Designing a minibinder against a PIN domain nuclease

The target is the PIN domain nuclease of a toxin-antitoxin system from Pseudomonadota: MPGLLLLDTHILLWAAGQPERLGRRALDLIKDTRNTPAFSVVSLWEVAIKLGLGRADFRAPDPRVLRRAWLDRGYREIPILSEHAIAVLRLPHLHGDPFDRMLIAQAEVEGATLVTADAAIARYPGPILHL

The starting design is a 94-residue minibinder: MTEEEKEDEKIDRIISKAFKEAEKAYLKTGDKFEEDEDAGFNFFQFWFLSVLKDELKEEGLDDKVKFLDELLKENFPEDEFEDVADEYLDDLNN

This is the structural model for those sequences.
Amino acid sequence: MPGLLLLDTHILLWAAGQPERLGRRALDLIKDTRNTPAFSVVSLWEVAIKLGLGRADFRAPDPRVLRRAWLDRGYREIPILSEHAIAVLRLPHLHGDPFDRMLIAQAEVEGATLVTADAAIARYPGPILHL
Amino acid sequence: MTEEEKEDEKIDRIISKAFKEAEKAYLKTGDKFEEDEDAGFNFFQFWFLSVLKDELKEEGLDDKVKFLDELLKENFPEDEFEDVADEYLDDLNN
Repeated sequence: MPGLLLLDTHILLWAAGQPERLGRRALDLIKDTRNTPAFSVVSLWEVAIKLGLGRADFRAPDPRVLRRAWLDRGYREIPILSEHAIAVLRLPHLHGDPFDRMLIAQAEVEGATLVTADAAIARYPGPILHL
Repeated sequence: MTEEEKEDEKIDRIISKAFKEAEKAYLKTGDKFEEDEDAGFNFFQFWFLSVLKDELKEEGLDDKVKFLDELLKENFPEDEFEDVADEYLDDLNN
């Protein structure tokens, strides 16, 4: 897959509202026209659930606003398929965040590179770019 | 640890448990969705949210239970997965 970059949820949130937190490398990757930035429905799901449950350390816009903003920037939307859910079962159990585990599985199945600043995600096998 | 941090940790633990339960249910029922991949993931989402709601209810977090009730009603037709869910639950008890 030529240049498909699946952005993890935190990267997506920063791109939408706090781009200064991305750093130069991430901004250069996202702006490079050879790359196609993408977001997963999993990230919209994570935001919706954590906001709805009132997580004290979680702040994000409404997921409908986020989805519109990412689409307006030309980001590809990646749906969740049964093949993605099955692929999660083959991942080692290195940490407990189920949203992250689904993103890792999706990147593998879709031939995308998962872009993350999270060291816990970077421990997984697969096409992961740790900023 | 603040009261808010303790609640967040409890919510995280409940979310993780609900995902594990949904993974188990999907594995046991996956063959029912071989011809419809979207239906398979929709069942996974349905089961995850249902378990999450039940776990939050057991913890007495009623405002969060109300949120999940509304989310389930909005996104899943009544009875859509009744047969698959009943079959899975019956298998667990046998």

The site is largely helical and hydrophobic. Target Trp45, Ile49 and Leu53 lie along one helix, next to a loop bearing Arg55, Ala56 and Asp57. Pro98, Phe99 and Met102 sit nearby, and the stretch from Ile80 to Leu89 completes the surface. The binder's first helix reaches from the Arg55 loop to target Leu89, its second covers target Trp45 and Ile80, and its third meets target Leu53.

Every structure and effect described here comes from structure prediction, and none has been tested in a binding experiment. Each design is made from the running best and compared with it.

1. Asp8Leu/Ile15Leu is a poorer predicted binder, and the starting design remains the running best. Binder Asp8 forms a salt bridge with target Arg55 and hydrogen bonds to the backbone of Ala56 and Asp57, while binder Ile15 packs against target Leu53 and Phe99. The variant cannot be placed reliably on the target. A leucine side chain can make none of the aspartate's polar bonds, which is a plausible cause, though the change at position 15 may contribute.

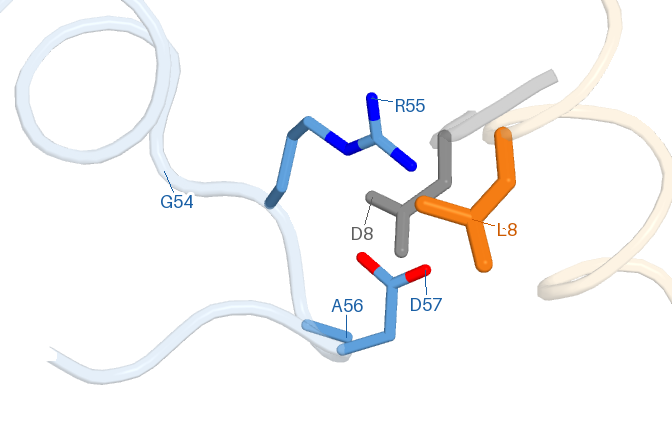
Asp8Leu beside target Arg55, Ala56 and Asp57, with the old side chain in gray, the new one in orange and target residues in blue. Dashes in these pictures mark polar contacts in a single prediction; the text counts only contacts that most of the models share.

2. Glu4Leu/Asp12Ser is predicted to impair binding and is dropped. In the starting design, binder Glu4 rests on target Ala56 and binder Asp12 pairs with target Arg55. The new complex has no dependable geometry. Serine is short and neutral, so I suspect the missing salt bridge, but both replacements remove an acid near the same loop.

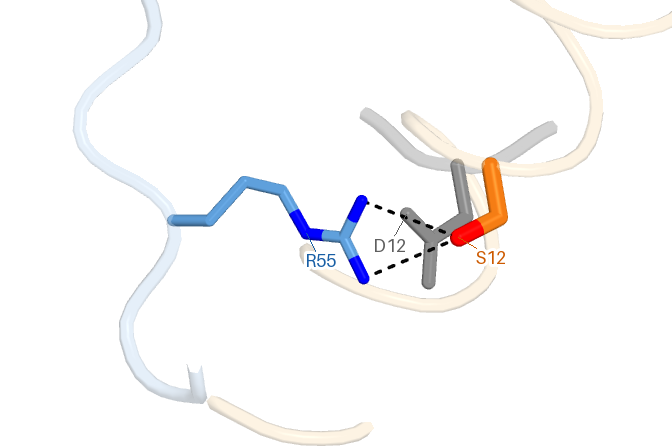
Asp12Ser beside target Arg55.

3. With Phe19Tyr/Gln45Tyr, predicted affinity falls, so the starting design stays. Binder Phe19 lies against target Pro98, and binder Gln45 against target Trp45. With both tyrosines, the binder's position becomes uncertain. A hydroxyl at position 19 could be costly to bury among nonpolar side chains, although the contacts cannot say which tyrosine is responsible.

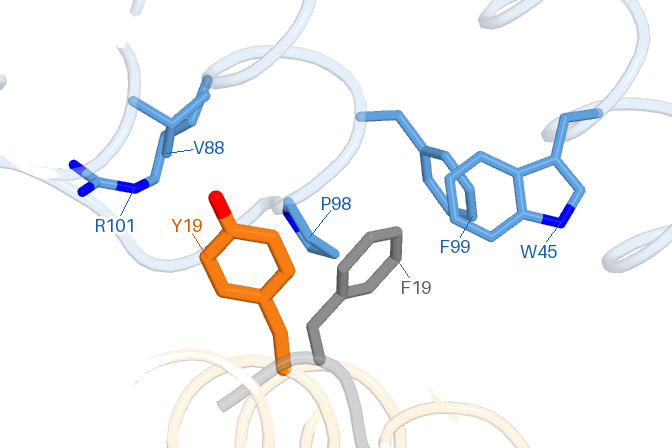
Phe19Tyr among target Trp45, Val88, Pro98, Phe99 and Arg101.

4. Phe19Met/Tyr26Phe is a better predicted binder and becomes the running best. Binder Met19 keeps the contact with target Pro98 and also reaches Trp45 and Phe99, suggesting that a flexible chain fits here better than a rigid ring. Binder Phe26 gives up the tyrosine's hydrogen bond to target Ser82 but still packs on Ser82, Ala85 and Ile86. Elsewhere, binder Ser16 loses a hydrogen bond to the backbone of target Gly96, and binder Asp8 no longer sits close to the like charge of target Asp57. The gain belongs to the pair.

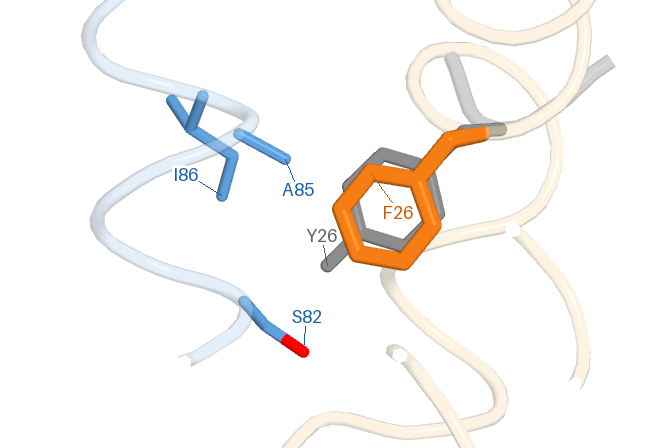
Tyr26Phe against target Ser82, Ala85 and Ile86.

5. The predicted effect of Ile11Leu/Phe44Gln/Phe67Leu is strongly negative, and it is discarded. Binder Ile11 packs on target Leu53 and Arg55, binder Phe44 on target Trp45 and Met102, and binder Phe67 on target Gly52 and Leu53. No convincing binding mode survives. Losing two aromatic rings, one to a polar amide, probably strips away too much hydrophobic surface.

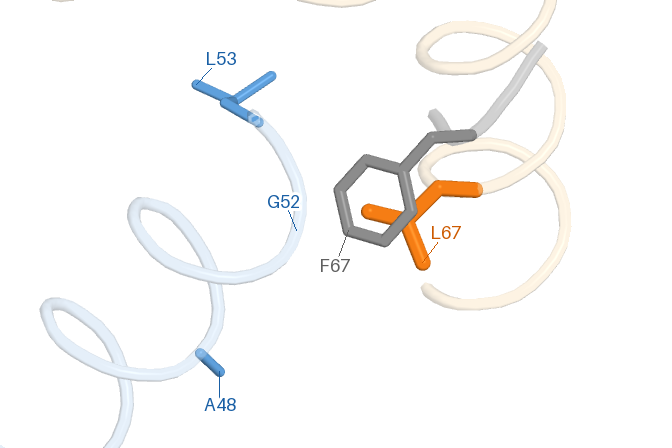
Phe67Leu near target Ala48, Gly52 and Leu53.

6. Asp8Leu/Gln45Phe is expected to be a much weaker binder, leaving design 4 in place. Binder Gln45, which touches target Trp45, becomes aromatic, and position 8 again loses the carboxylate that grips the target's Arg55 loop. The model cannot settle on a complex. Since design 1 shares Asp8Leu, suspicion falls on that replacement, although it has not been tried alone.

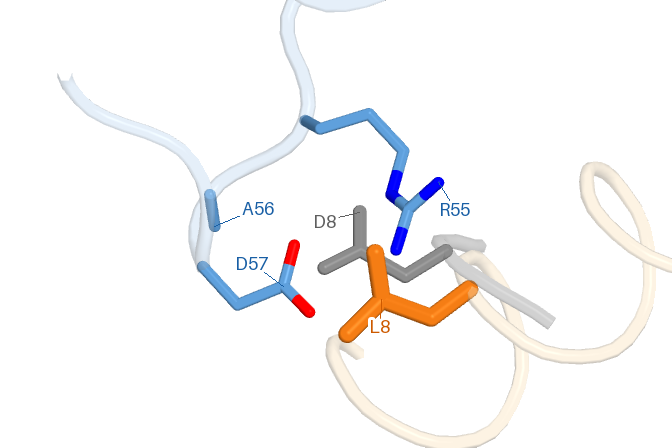
Asp8Leu beside target Arg55, Ala56 and Asp57.

7. For Asp8Glu/Phe48Glu, predicted affinity falls sharply, and neither replacement is kept. Here too the docking is unreliable. Glutamate preserves the charge at binder position 8, but its extra methylene may spoil the hydrogen bonds to the target loop. Meanwhile, replacing binder Phe48 puts a charge where a ring packs on target Trp45 and Ile49. Either change could account for the loss.

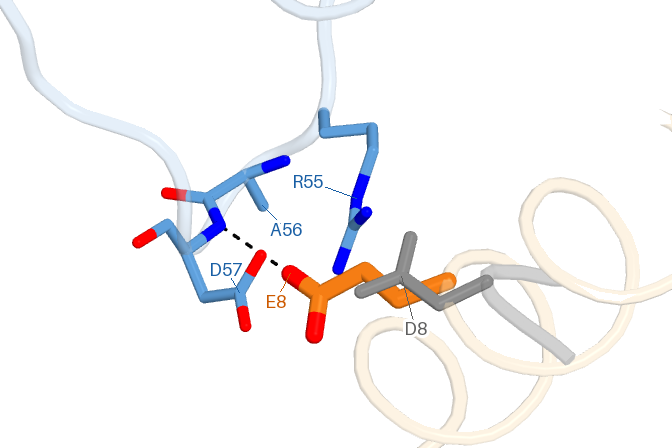
Asp8Glu beside target Arg55, Ala56 and Asp57.

8. Ser16Ala/Phe41Met leaves predicted binding about the same, so design 4 remains the running best. Binder residue 16 only grazes target Pro98, whether serine or alanine. Binder Met41 extends the phenylalanine's contact with target Ile80 to Leu81 and Ser82, but binder Asp8 is again close to target Asp57. Broader packing and renewed repulsion may cancel.

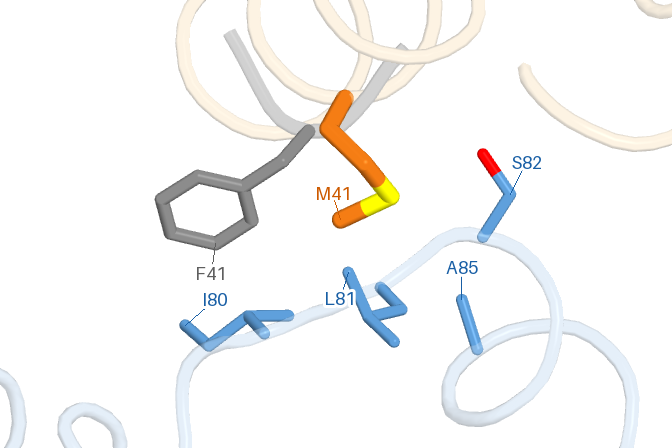
Phe41Met against target Ile80, Leu81, Ser82 and Ala85.

9. Ile11Trp/Leu27Met is predicted to impair binding severely and is set aside. Binder Ile11 fits against target Leu53 and Arg55, and binder Leu27 against target Leu89. The variant has no trustworthy placement. An indole may be too bulky for position 11, whereas leucine to methionine is usually mild, though that assignment is only an inference.

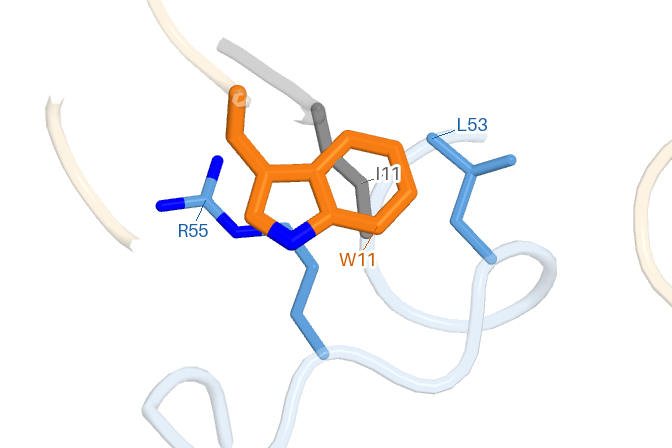
Ile11Trp next to target Leu53 and Arg55.

10. Leu27Glu/Leu71Ile is a far better predicted binder and takes over as the running best. Binder Glu27 still packs on target Leu89, presumably through its methylenes, and binder residue 71 has no stable target contact before or after. The changes appear elsewhere: binder Glu23 gains packing on target Val88, the backbones of binder Glu37 and Gly40 gain hydrogen bonds to target Ser82, and binder Phe44 leaves target Trp45. The binder may have reseated slightly, but the contacts of the replaced residues do not explain so large a gain.

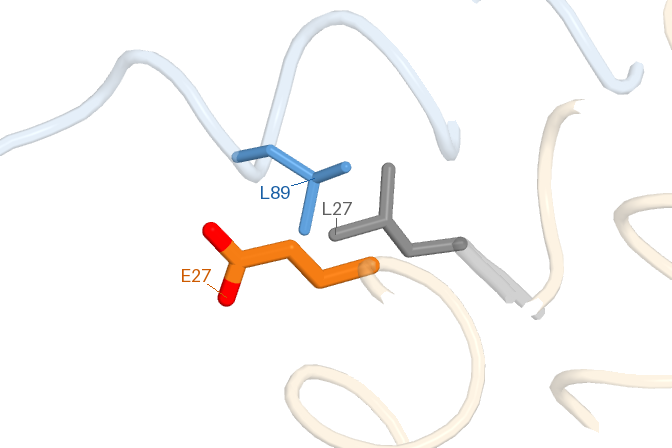
Leu27Glu next to target Leu89.

11. Ile15Leu/Glu87Lys is expected to be a weaker binder, and design 10 stands. Binder Leu15 holds target Leu53 but loses Phe99, while binder residue 87 makes no lasting contact in either form. Binder Met19 also loses target Trp45 and Phe99, and binder Phe48 loses target Ile49. A new hydrogen bond from binder Gln45 to target Trp45 apparently does not compensate. Isoleucine's shape may support the surrounding packing, though the charge reversal could matter too.

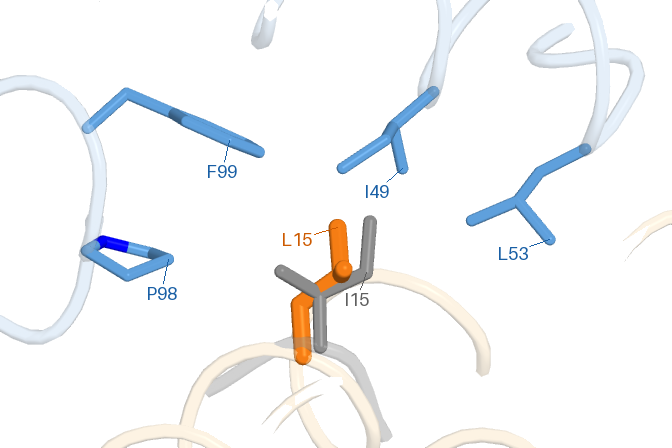
Ile15Leu among target Ile49, Leu53, Pro98 and Phe99.

12. Asp12Tyr/Leu56Trp has a strongly negative predicted effect and is not carried forward. Binder Asp12 can no longer pair with target Arg55, and binder Leu56, which only brushes target Leu53, becomes much larger. The resulting complex is poorly defined. As in design 2, loss of the acid at position 12 is a likely cause, with crowding by the tryptophan another possibility.

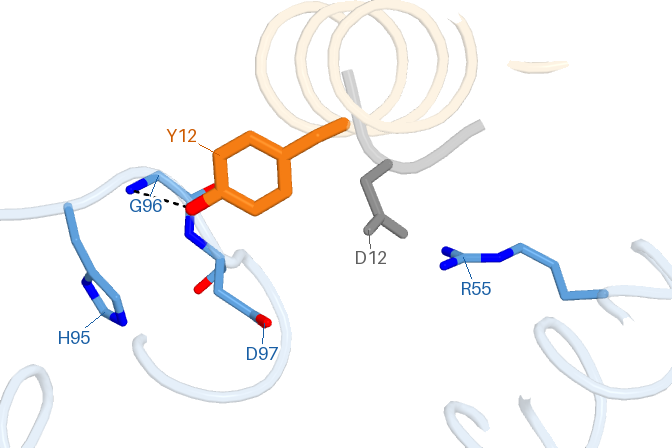
Asp12Tyr near target Arg55, His95, Gly96 and Asp97.

13. With Leu49Tyr/Leu68Ile, predicted affinity rises, giving a new running best. Binder Leu49 has no consistent target contact, but the longer tyrosine packs on target Ile49 and hydrogen bonds to Trp45. Binder Ile68 turns a glancing touch on target Leu53 into real packing, and binder Ile15 gains target Ile49. Both replacements seem to fill space along the same target helix, so neither can take sole credit.

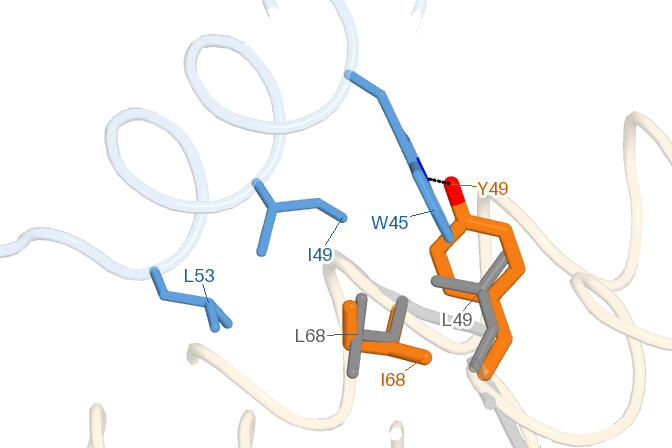
Leu49Tyr and Leu68Ile against target Trp45, Ile49 and Leu53.

14. Glu37Asp/Val51Thr/Phe67Ser is a poorer predicted binder, so design 13 is retained. Binder Asp37 keeps the backbone hydrogen bonds to target Ser82, and binder residue 51 has no steady contact either way. Binder Ser67, however, scarcely reaches target Gly52, where phenylalanine covers both Gly52 and Leu53. That lost cover probably outweighs new backbone hydrogen bonds from binder Glu34 and Glu35 to target Ser82 and Glu83, and new packing of binder Phe41 on target Met102.

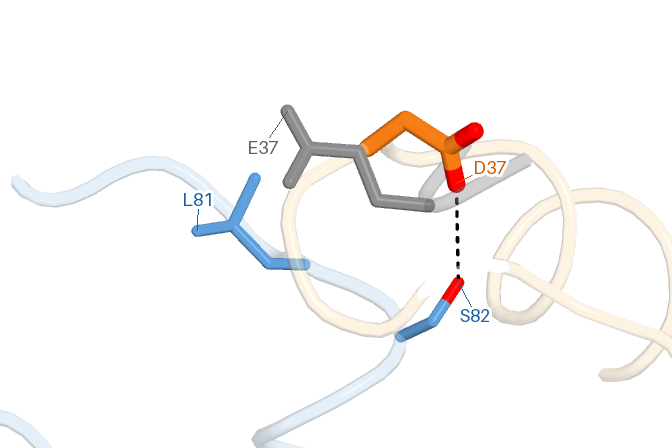
Glu37Asp beside target Leu81 and Ser82.

15. Glu37Pro/Phe41Met/Gln45Phe is predicted to improve binding and becomes the running best. Binder residues 37 and 41 both lose their backbone hydrogen bonds to target Ser82, which Pro37 only skims. Binder Met41 leaves target Trp45 but spreads over Ile80, Leu81, Ser82 and Ala85, while binder Phe45 keeps target Trp45 and adds Ile80. Nonpolar packing appears to repay the lost bonds. Phe41Met brought no net gain in design 8, so it may depend on its neighbors. The tolerance of Phe45 here also points to Asp8Leu as the trouble in design 6.

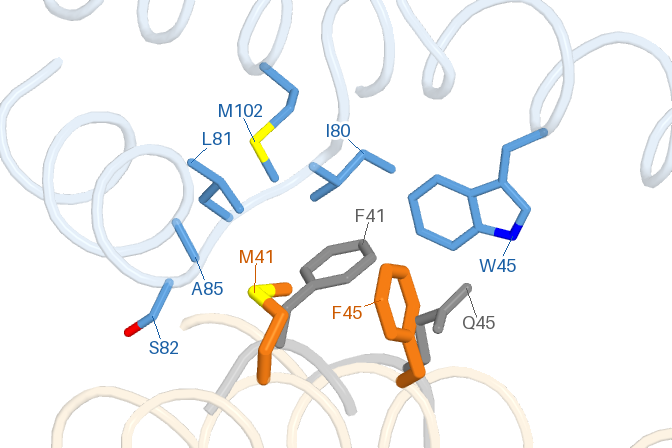
Phe41Met and Gln45Phe among target Trp45, Ile80, Leu81, Ser82, Ala85 and Met102.

16. Gly30Met/Val84Glu makes no appreciable difference to predicted affinity and is not adopted. Binder Met30 just reaches target Ile86 and Leu89, which glycine does not, and binder residue 84 makes no steady contact. So light a touch probably buries too little surface to matter.

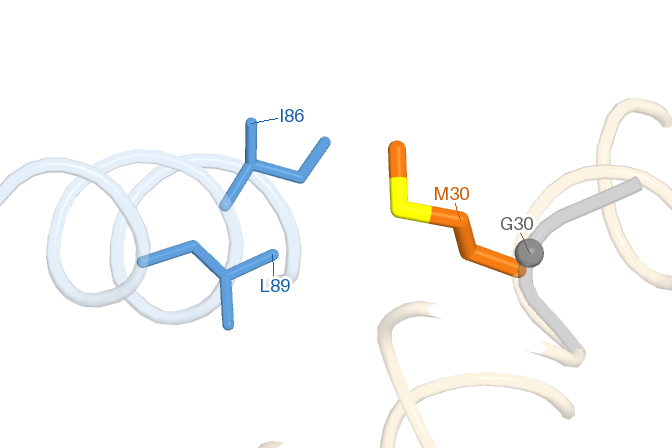
Gly30Met near target Ile86 and Leu89.

17. The predicted effect of Trp47Gly/Asp79Glu/Asp86Gln is negative, and design 15 stays. None of these binder positions has a stable target contact before or after, yet binder Met41 loses target Ile80. The cause is presumably indirect: glycine removes a large side chain and favors helix poorly, which could loosen the binder's second helix.

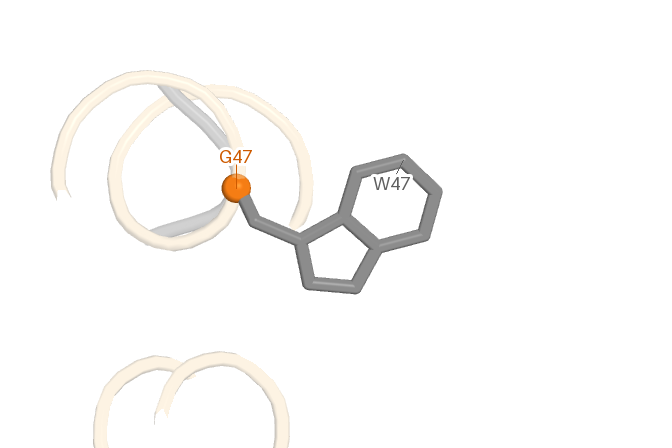
Trp47Gly, with no target residue close enough to be drawn.

The overall best is design 15, a far better predicted binder than the start, with a confidently modelled interface. It carries Phe19Met/Tyr26Phe/Leu27Glu/Glu37Pro/Phe41Met/Gln45Phe/Leu49Tyr/Leu68Ile/Leu71Ile.

Its sequence is: MTEEEKEDEKIDRIISKAMKEAEKAFEKTGDKFEEDPDAGMNFFFFWFYSVLKDELKEEGLDDKVKFIDEILKENFPEDEFEDVADEYLDDLNN

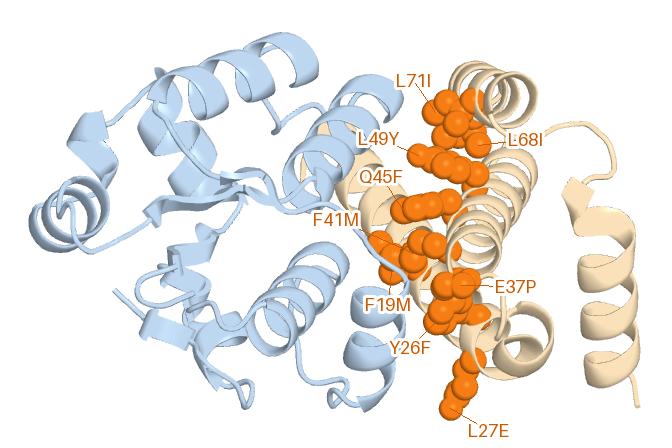
The final complex, with the target in pale blue, the binder in pale orange and side chains that differ from the start as orange spheres.

The predictions favor a broad hydrophobic face with acids at particular points. At target Arg55, they favor aspartates at binder positions 8 and 12, with Asp8 also bonding to the loop backbone. Around target Ile49 and Leu53, they favor isoleucines at binder positions 11, 15 and 68 and a ring at 67, alongside the hydrogen bond from binder Lys64 to the backbone of target Leu53. Target Trp45 suits binder Phe45, Phe48 and a hydrogen-bonding Tyr49, with the flexible Met19 bridging to target Pro98 and Phe99 and binder Phe44 covering target Met102. The target surface from Ile80 to Leu89 takes binder Met41 and Phe26, flanked by Glu27 and by Glu23, which forms a salt bridge with target Arg101.

The models argue against removing either aspartate, adding bulk at position 11, putting polar side chains in place of Phe44, Phe48 or Phe67, and introducing glycine into the second helix. Hydrogen bonds to target Ser82 appear negotiable when packing improves. Because the replacements always came in groups, these preferences are best supported in the combinations tried.